The target is an ANTAR domain-containing protein from Shewanella.

Target sequence: MRIISFTESSDQCYVSQLNHAGHQLLPISNLLECERIHFEAQSDLLLLNLKKITESHLAFIARLMDFSPVSLIVCSEQISENQLTRLLQCGRITYTPQTLSASRINAVIELALLRFKVANNTLSKIEHLEQKLVTEQIIYQAKSKLQSVGLNEQQAHQQLQQYAMQHGTSLVAVAKELCK

Starting minibinder sequence: SRRRLEPLFRVRERNGRVVAMKGEIYEDDDGNEFADYDMFEVDEDKANRLLAAGEVTQEQFDAIVAALRAAAARQ

In silico complex, binder last:
Amino acid sequence: MRIISFTESSDQCYVSQLNHAGHQLLPISNLLECERIHFEAQSDLLLLNLKKITESHLAFIARLMDFSPVSLIVCSEQISENQLTRLLQCGRITYTPQTLSASRINAVIELALLRFKVANNTLSKIEHLEQKLVTEQIIYQAKSKLQSVGLNEQQAHQQLQQYAMQHGTSLVAVAKELCK
Amino acid sequence: SRRRLEPLFRVRERNGRVVAMKGEIYEDDDGNEFADYDMFEVDEDKANRLLAAGEVTQEQFDAIVAALRAAAARQ
Repeated sequence: MRIISFTESSDQCYVSQLNHAGHQLLPISNLLECERIHFEAQSDLLLLNLKKITESHLAFIARLMDFSPVSLIVCSEQISENQLTRLLQCGRITYTPQTLSASRINAVIELALLRFKVANNTLSKIEHLEQKLVTEQIIYQAKSKLQSVGLNEQQAHQQLQQYAMQHGTSLVAVAKELCK
Repeated sequence: SRRRLEPLFRVRERNGRVVAMKGEIYEDDDGNEFADYDMFEVDEDKANRLLAAGEVTQEQFDAIVAALRAAAARQ
């Protein structure tokens, strides 16, 4: 795994332990560098070693998990209950209240990868179901429009299917065009 | 008072949908970094409207279209 690491304390060195497990450490000095990194969820993990979680850290994490989710370990010495709740609501995150020891880093990485995989699969299913519901609503609206001009529900559905087939496109794409 | 650090623009495909993030990264008086951005789903019609309105650059538009065509090729 490529381990992107941001550390506010420089007391811990993980290079030997990470290399032994086949990982590669990429240290960064500024979280803005993450905005320029193309994360690959299958090969990348972000490690944040923070003294105190700030609003800037929470905003960055929320943006990252919203746009380009990746396995994330957050270590912090100071966090409020409100901040911890907000952090965990981002999903896909492994939190620890202390800086990880070199003896534990690889075990926690494996835990974080597994937690990310499980959480990401669940969230992707939710997003798929939400998209399906939106699609069904659009198709329903298109059928209602056709029924308002004299078709029954079955005739409206068949007409959308025929038009989609004639144009080599999806049923939802035809429905969107009709509802414009 | 806040100081602009750099523009923020990213395009990514998620579950067959193309999503763009557009905004800026800035710093407040205490040295904290924040982002002010919009995140939105984009299709070809919306991409054309954004370009015509001057809300995206040609480079940003080309990145959106490339992502749309890559997503369509996977269907």

Every structure and binding outcome here is computed, and none has been measured.

The first variant makes two mutations in the binder, Glu6Pro in strand 1 and Asp45Pro in helix 1. The starting design, our initial reference, has no reliable docked position, so neither old residue has known contacts. Relative to it, the pair is predicted to weaken the interaction. The variant has no reliable position either, though proline's missing backbone NH could disturb both strand and helix.

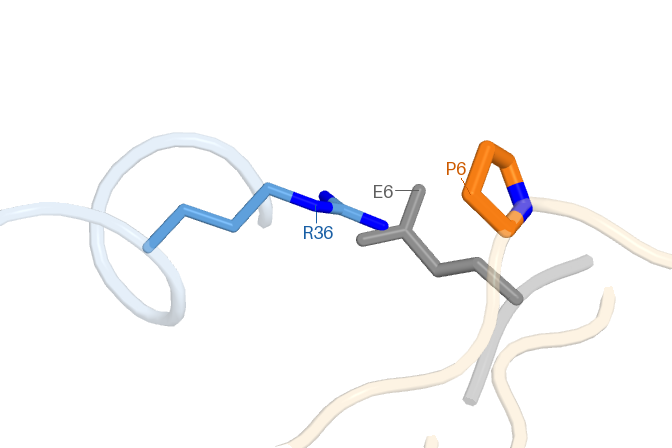
Glu6Pro near target Arg36, with the old side chain gray, the new one orange and target residues blue. Dashes in these pictures mark polar contacts in a single prediction; some don't hold up in repeat predictions, and the text doesn't count them.

Next come Met21Arg in strand 2 and Met39Val in strand 3, again with no contacts to go on. Predicted affinity improves greatly, and this variant becomes the reference. A well-defined complex appears. Arg21 forms a salt bridge with the target's Glu35, hydrogen bonds to its backbone and rests against target Phe67, while Val39 sits against the target's Asp66 and Phe67. A charged anchor beside a compact, strand-friendly side chain plausibly settles the binder, though the credit can't be divided.

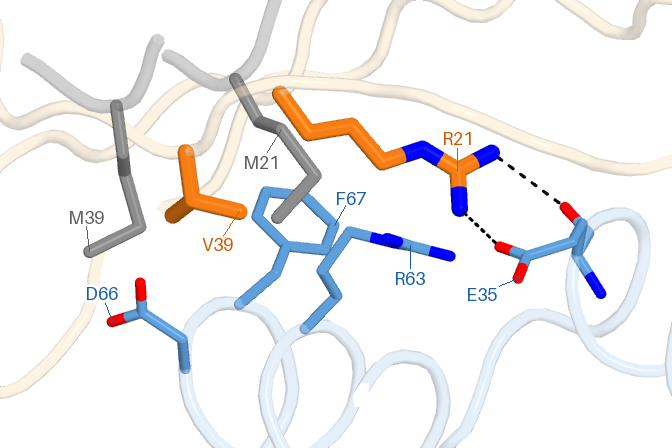
Met21Arg and Met39Val with target Glu35, Arg63, Asp66 and Phe67.

Arg12Val and Arg17Gly remove two binder arginines. Arg12, in strand 1, lies against the target's Phe67 and hydrogen bonds to its Ser68; Arg17, in strand 2, touches target Glu127. The variant is predicted to bind more weakly than the reference. Val12 still meets Phe67 but loses the hydrogen bond, and Gly17 makes no lasting contact. Either loss could be responsible.

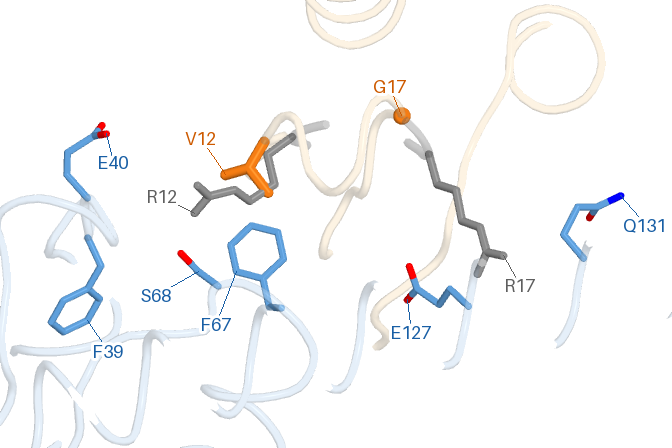
Arg12Val and Arg17Gly with target Phe67, Ser68, Glu127 and Gln131.

Now the binder takes Arg10Leu and Val39Ile. Arg10, in strand 1, hydrogen bonds to the target's His38 and Ile37 backbone and leans on His38 and Phe67. Val39 touches target Asp66 and Phe67. With these installed, the design is expected to be an inferior binder. Both new residues keep the packing, but Leu10 cannot make arginine's hydrogen bonds, and the backbone bond from binder Ala35 to target Arg63 also disappears. Hydrophobic contact alone seems a poor substitute.

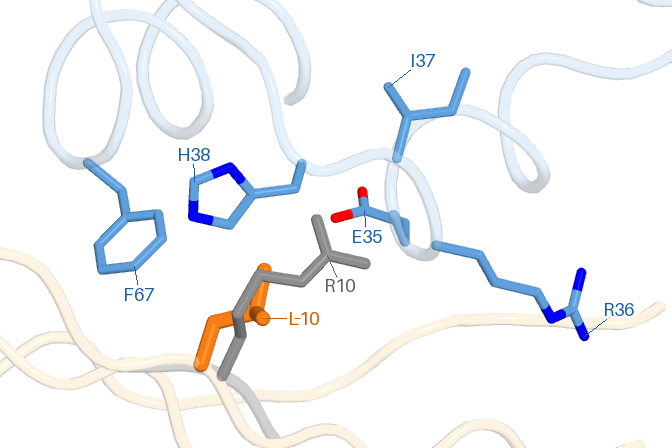
Arg10Leu with target Ile37, His38 and Phe67.

Arg21Tyr and Tyr37Lys change two binder residues that meet the target's Glu35. Arg21 supplies the salt bridge, while Tyr37, in strand 3, hydrogen bonds to Glu35 and also touches target Arg63. When they are introduced, the modelled complex is much weaker and has no dependable arrangement. Tyrosine cannot replace arginine's charge, and Lys37 may be repelled by Arg63.

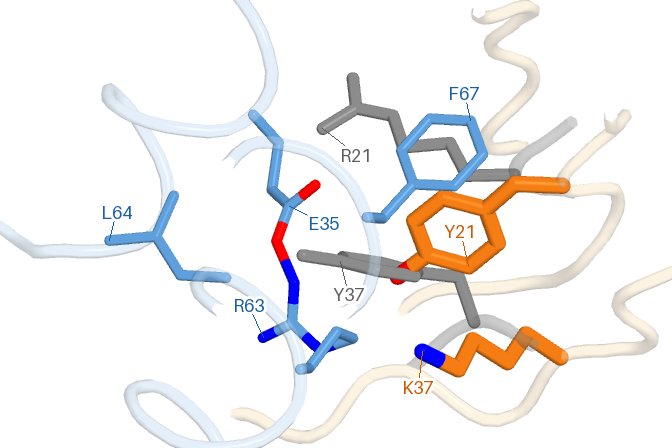
Arg21Tyr and Tyr37Lys with target Glu35, Arg63 and Phe67.

The next variant carries Glu6Tyr, Arg17Ile and Ala35Lys, one in each strand. In the reference, Glu6 forms a salt bridge with target Arg36, Arg17 touches target Glu127, and Ala35 sits against target Glu35 with its backbone bonded to target Arg63. Predicted affinity is badly compromised, and the binder no longer docks convincingly. The lost salt bridge may matter, as may a long, positive lysine where alanine fitted close to Arg63.

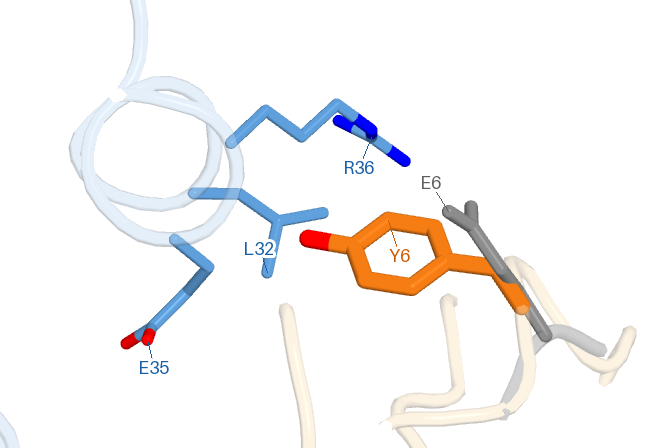
Glu6Tyr, laid onto the earlier design's pose, with target Leu32, Glu35 and Arg36.

Arg14Gln and Tyr37Phe follow. Binder Arg14, in strand 1, holds the target's Asp66 through a salt bridge and a backbone hydrogen bond, and touches its Pro69. Tyr37 hydrogen bonds to target Glu35. Relative to the reference, the pair makes the predicted interaction far weaker, leaving no trustworthy complex. Both mutations look mild, but one removes a charge and the other a hydroxyl, probably stripping two polar links at once.

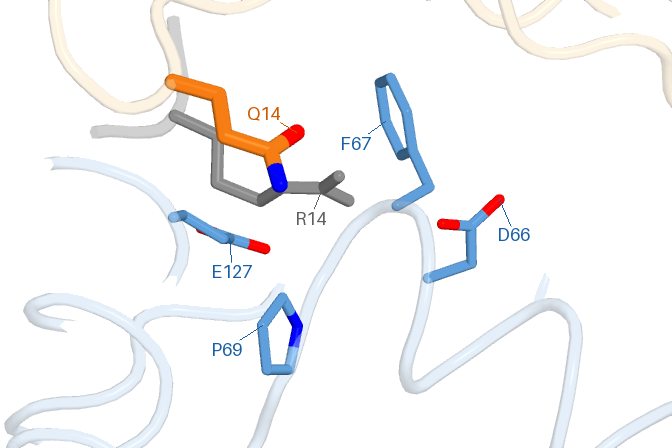
Arg14Gln with target Asp66, Phe67, Pro69 and Glu127.

Tyr37His replaces the same tyrosine, which lies against the target's Glu35 and Arg63. It comes with Ala63Glu, at a site in the binder's helix 2 that makes no regular contact. Computed affinity improves, and both mutations join the reference. His37 still touches Arg63 but hydrogen bonds to target Asp66 in place of Glu35. Binder Leu8 now reaches Glu35, although Arg14 loses its salt bridge and Arg21 sits near the like-charged Arg63. A smaller ring that can still hydrogen bond may fit better here. Glu63 stays off the interface, but an indirect contribution can't be excluded.

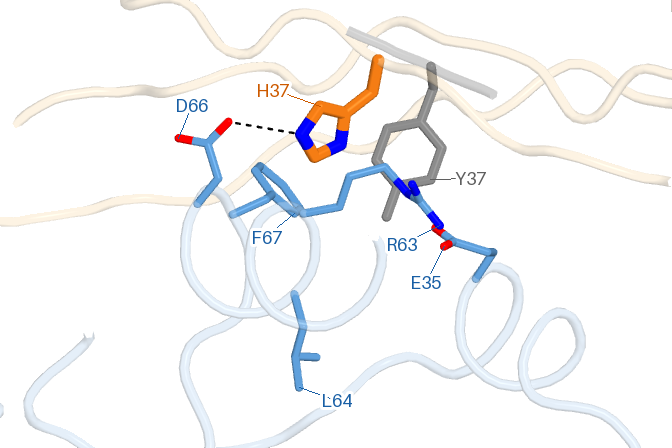
Tyr37His with target Glu35, Arg63, Asp66 and Phe67.

Then come Val11Trp, Glu33Tyr and Val39Ser. Binder Val11, in strand 1, only grazes target Phe67; Glu33, in strand 3, rests on target Leu32; and Val39 lies against target Asp66 and Phe67. This variant is predicted to bind far more weakly than the reference, with no settled position on the target. Serine likely gives up useful hydrophobic contact, and the two large rings may be hard to accommodate.

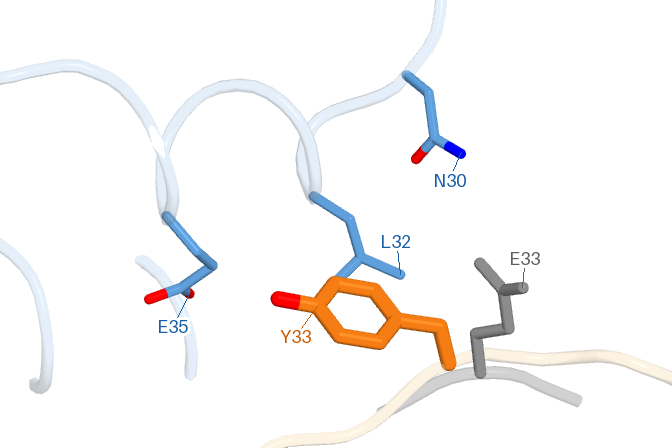
Glu33Tyr, laid onto the earlier design's pose, with target Asn30, Leu32 and Glu35.

Val11Thr, Val19Ile and Phe34Met make another trio. Val11 brushes target Phe67, Val19 in strand 2 sits against it, and Phe34 in strand 3 just reaches target Leu32. With these installed, the design is expected to be a superior binder, and it becomes the reference. The new residues touch the same partners as the old, so the contacts don't explain the gain. Isoleucine's extra carbon might fit Phe67 more snugly, but no variant tests it alone.

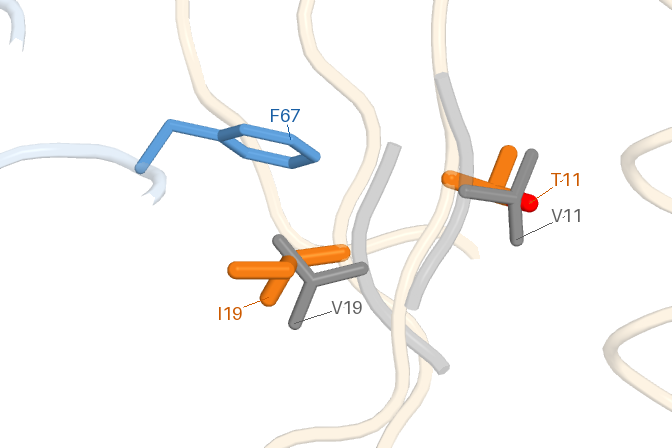
Val19Ile and Val11Thr with target Phe67.

Arg12Gln and Arg17Asp revisit two binder arginines. In the current reference, Arg12 lies against target Phe67 and hydrogen bonds to its backbone, while Arg17 touches target Gln131. When they are introduced, the predicted complex is much weaker. Gln12 keeps the packing without the hydrogen bond, and Asp17 has no stable partner. This resembles the earlier valine and glycine pair, with the possible added cost of a negative charge near target Glu127.

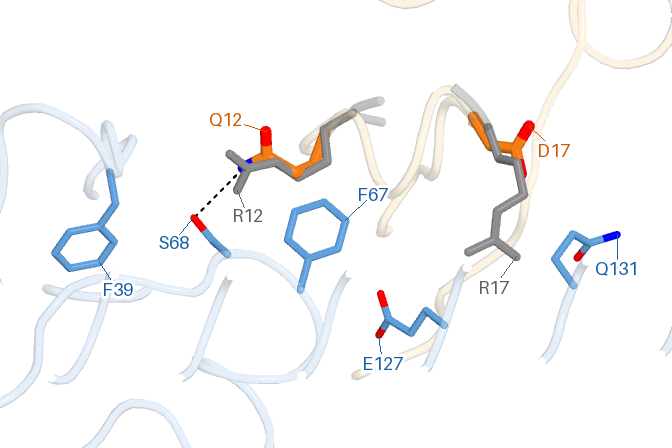
Arg12Gln and Arg17Asp with target Phe67, Ser68, Glu127 and Gln131.

Arg12Met and Arg21Trp alter two binder residues that flank the target's Phe67. Arg12 also bonds to that residue's backbone, and Arg21 to target Glu35. Predicted affinity is severely compromised, and no credible docking remains. Methionine and tryptophan can both cover an aromatic ring, so the likelier problem is the loss of arginine's charge and hydrogen bonding.

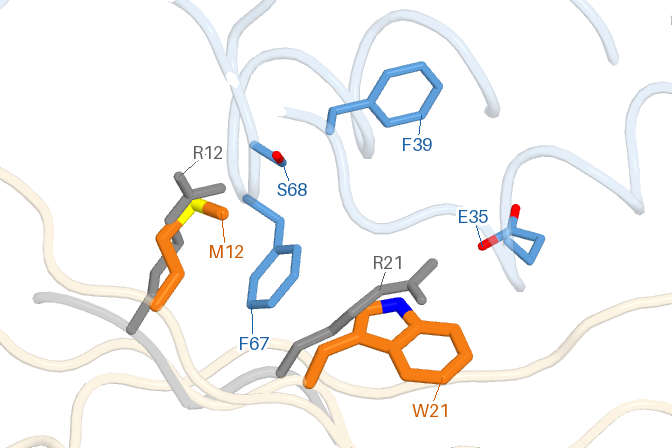
Arg21Trp and Arg12Met with target Glu35, Phe67 and Ser68.

Another variant combines Thr11Met, Arg21Phe and Glu33Trp. Binder Thr11 skims target Phe67, Arg21 pairs with target Glu35, and Glu33 touches target Leu32. Relative to the reference, they make the modelled interaction far weaker, and the binder's placement becomes uncertain. All three aromatic replacements for Arg21 have now gone this way. That suggests the salt bridge matters, even at the price of sitting near target Arg63, although each came with other mutations.

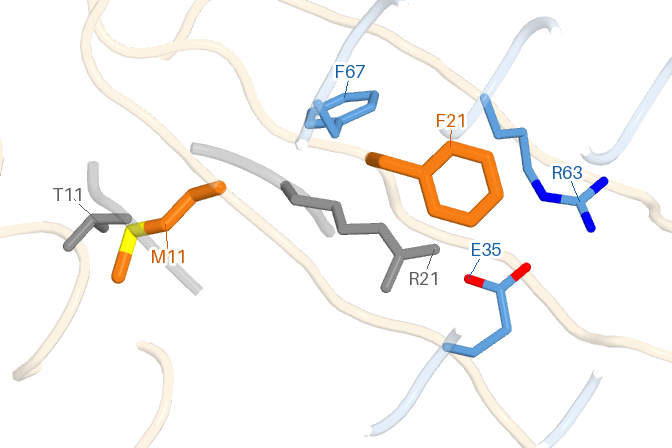
Arg21Phe and Thr11Met with target Glu35, Arg63 and Phe67.

Leu8Ile and Arg12Tyr both fall in the binder's strand 1, where Leu8 rests on target Glu35 and Arg12 holds target Phe67. Predicted affinity is sharply reduced. Ile8 hardly reaches Glu35, and Tyr12 touches Phe67 without the backbone bond. Binder His37 gains contact with Phe67, but Arg10, though unmutated, loses its bond to the target's Ile37 backbone and its packing against His38 and Phe67. The mutations seem to disturb their neighbors along the strand.

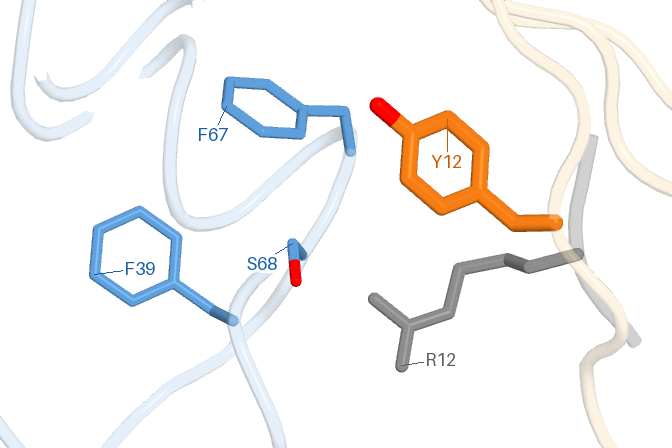
Arg12Tyr with target Phe39, Phe67 and Ser68.

Ile25Gln and Ala35Asn put amides at two nonpolar binder sites. Ile25, in strand 2, lightly touches the target's Leu32, Glu35 and Arg36. Ala35 sits against Glu35 and bonds through its backbone to target Arg63. The variant is expected to bind much more weakly than the reference and finds no clear docking position. As with lysine earlier, asparagine may be too large for alanine's spot, and losing isoleucine could also destabilize the sheet.

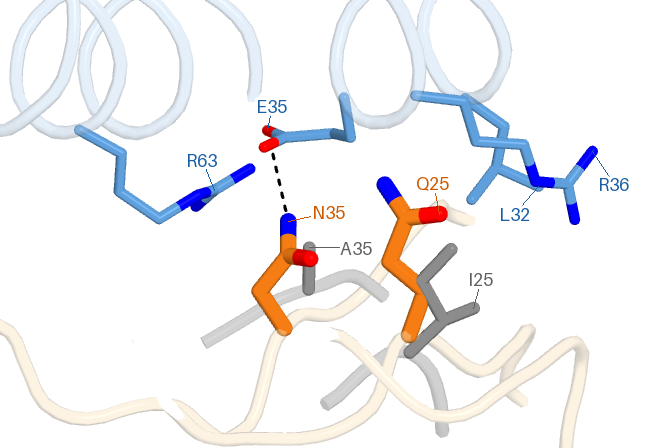
Ala35Asn and Ile25Gln with target Leu32, Glu35, Arg36 and Arg63.

Leu8Arg, Arg14Glu and His37Leu each change a contact. Binder Leu8 touches target Glu35. Arg14 now hydrogen bonds to the backbones of target Asp66 and Phe67 and touches Glu127, while His37 meets target Arg63 and bonds to Asp66. With these installed, the design is predicted to be a far inferior binder, without a believable complex. Glu14 would put a negative charge between acidic residues, and Leu37 cannot keep histidine's hydrogen bond, though Arg8 may contribute too.

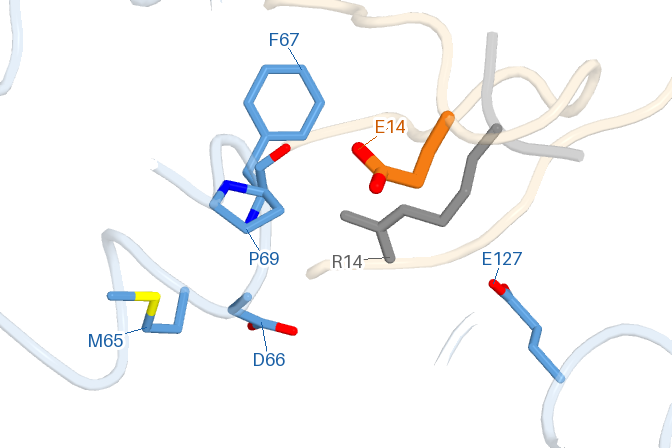
Arg14Glu, laid onto the earlier design's pose, with target Asp66, Phe67, Pro69 and Glu127.

The best design overall is therefore the reference carrying Val11Thr, Val19Ile and Phe34Met on top of Met21Arg, Met39Val, Tyr37His and Ala63Glu. It is predicted to bind far better than the start, with a confidently modelled interface.

Final sequence: SRRRLEPLFRTRERNGRVIARKGEIYEDDDGNEMADHDVFEVDEDKANRLLAAGEVTQEQFDEIVAALRAAAARQ

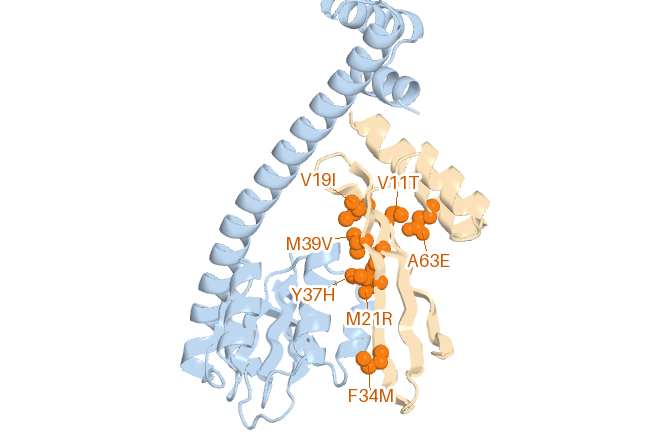
The final complex, with the target pale blue, the binder pale orange and side chains that differ from the start as orange spheres.

For this target, the predictions favor a binder sheet that surrounds the target's Phe67 and secures the polar groups around it. Binder Ile19 and Val39 supply compact hydrophobic contact. Arginines at binder positions 10, 12 and 21 touch the same ring while bonding to the target's Ile37 and His38, Phe67 backbone, and Glu35, respectively. Arg14 adds bonds to the target's backbone at Asp66 and Phe67.

Binder position 37 appears to suit a hydrogen-bonding ring, with histidine in the best design, and position 35 a small residue such as alanine. Around the edges, the binder's Glu6 pairs with target Arg36, Leu8 meets Glu35, Glu33 meets Leu32, loop residue Asn15 bonds to Ser124 and Glu127, and Arg17 touches Gln131.

The predictions disfavor trading the interface arginines for hydrophobic, aromatic, amide or acidic residues, enlarging position 35, and putting bulky side chains at 11 or 33. Because every variant changes several residues, these preferences are inferences, best supported where they recur, as at binder positions 12 and 21.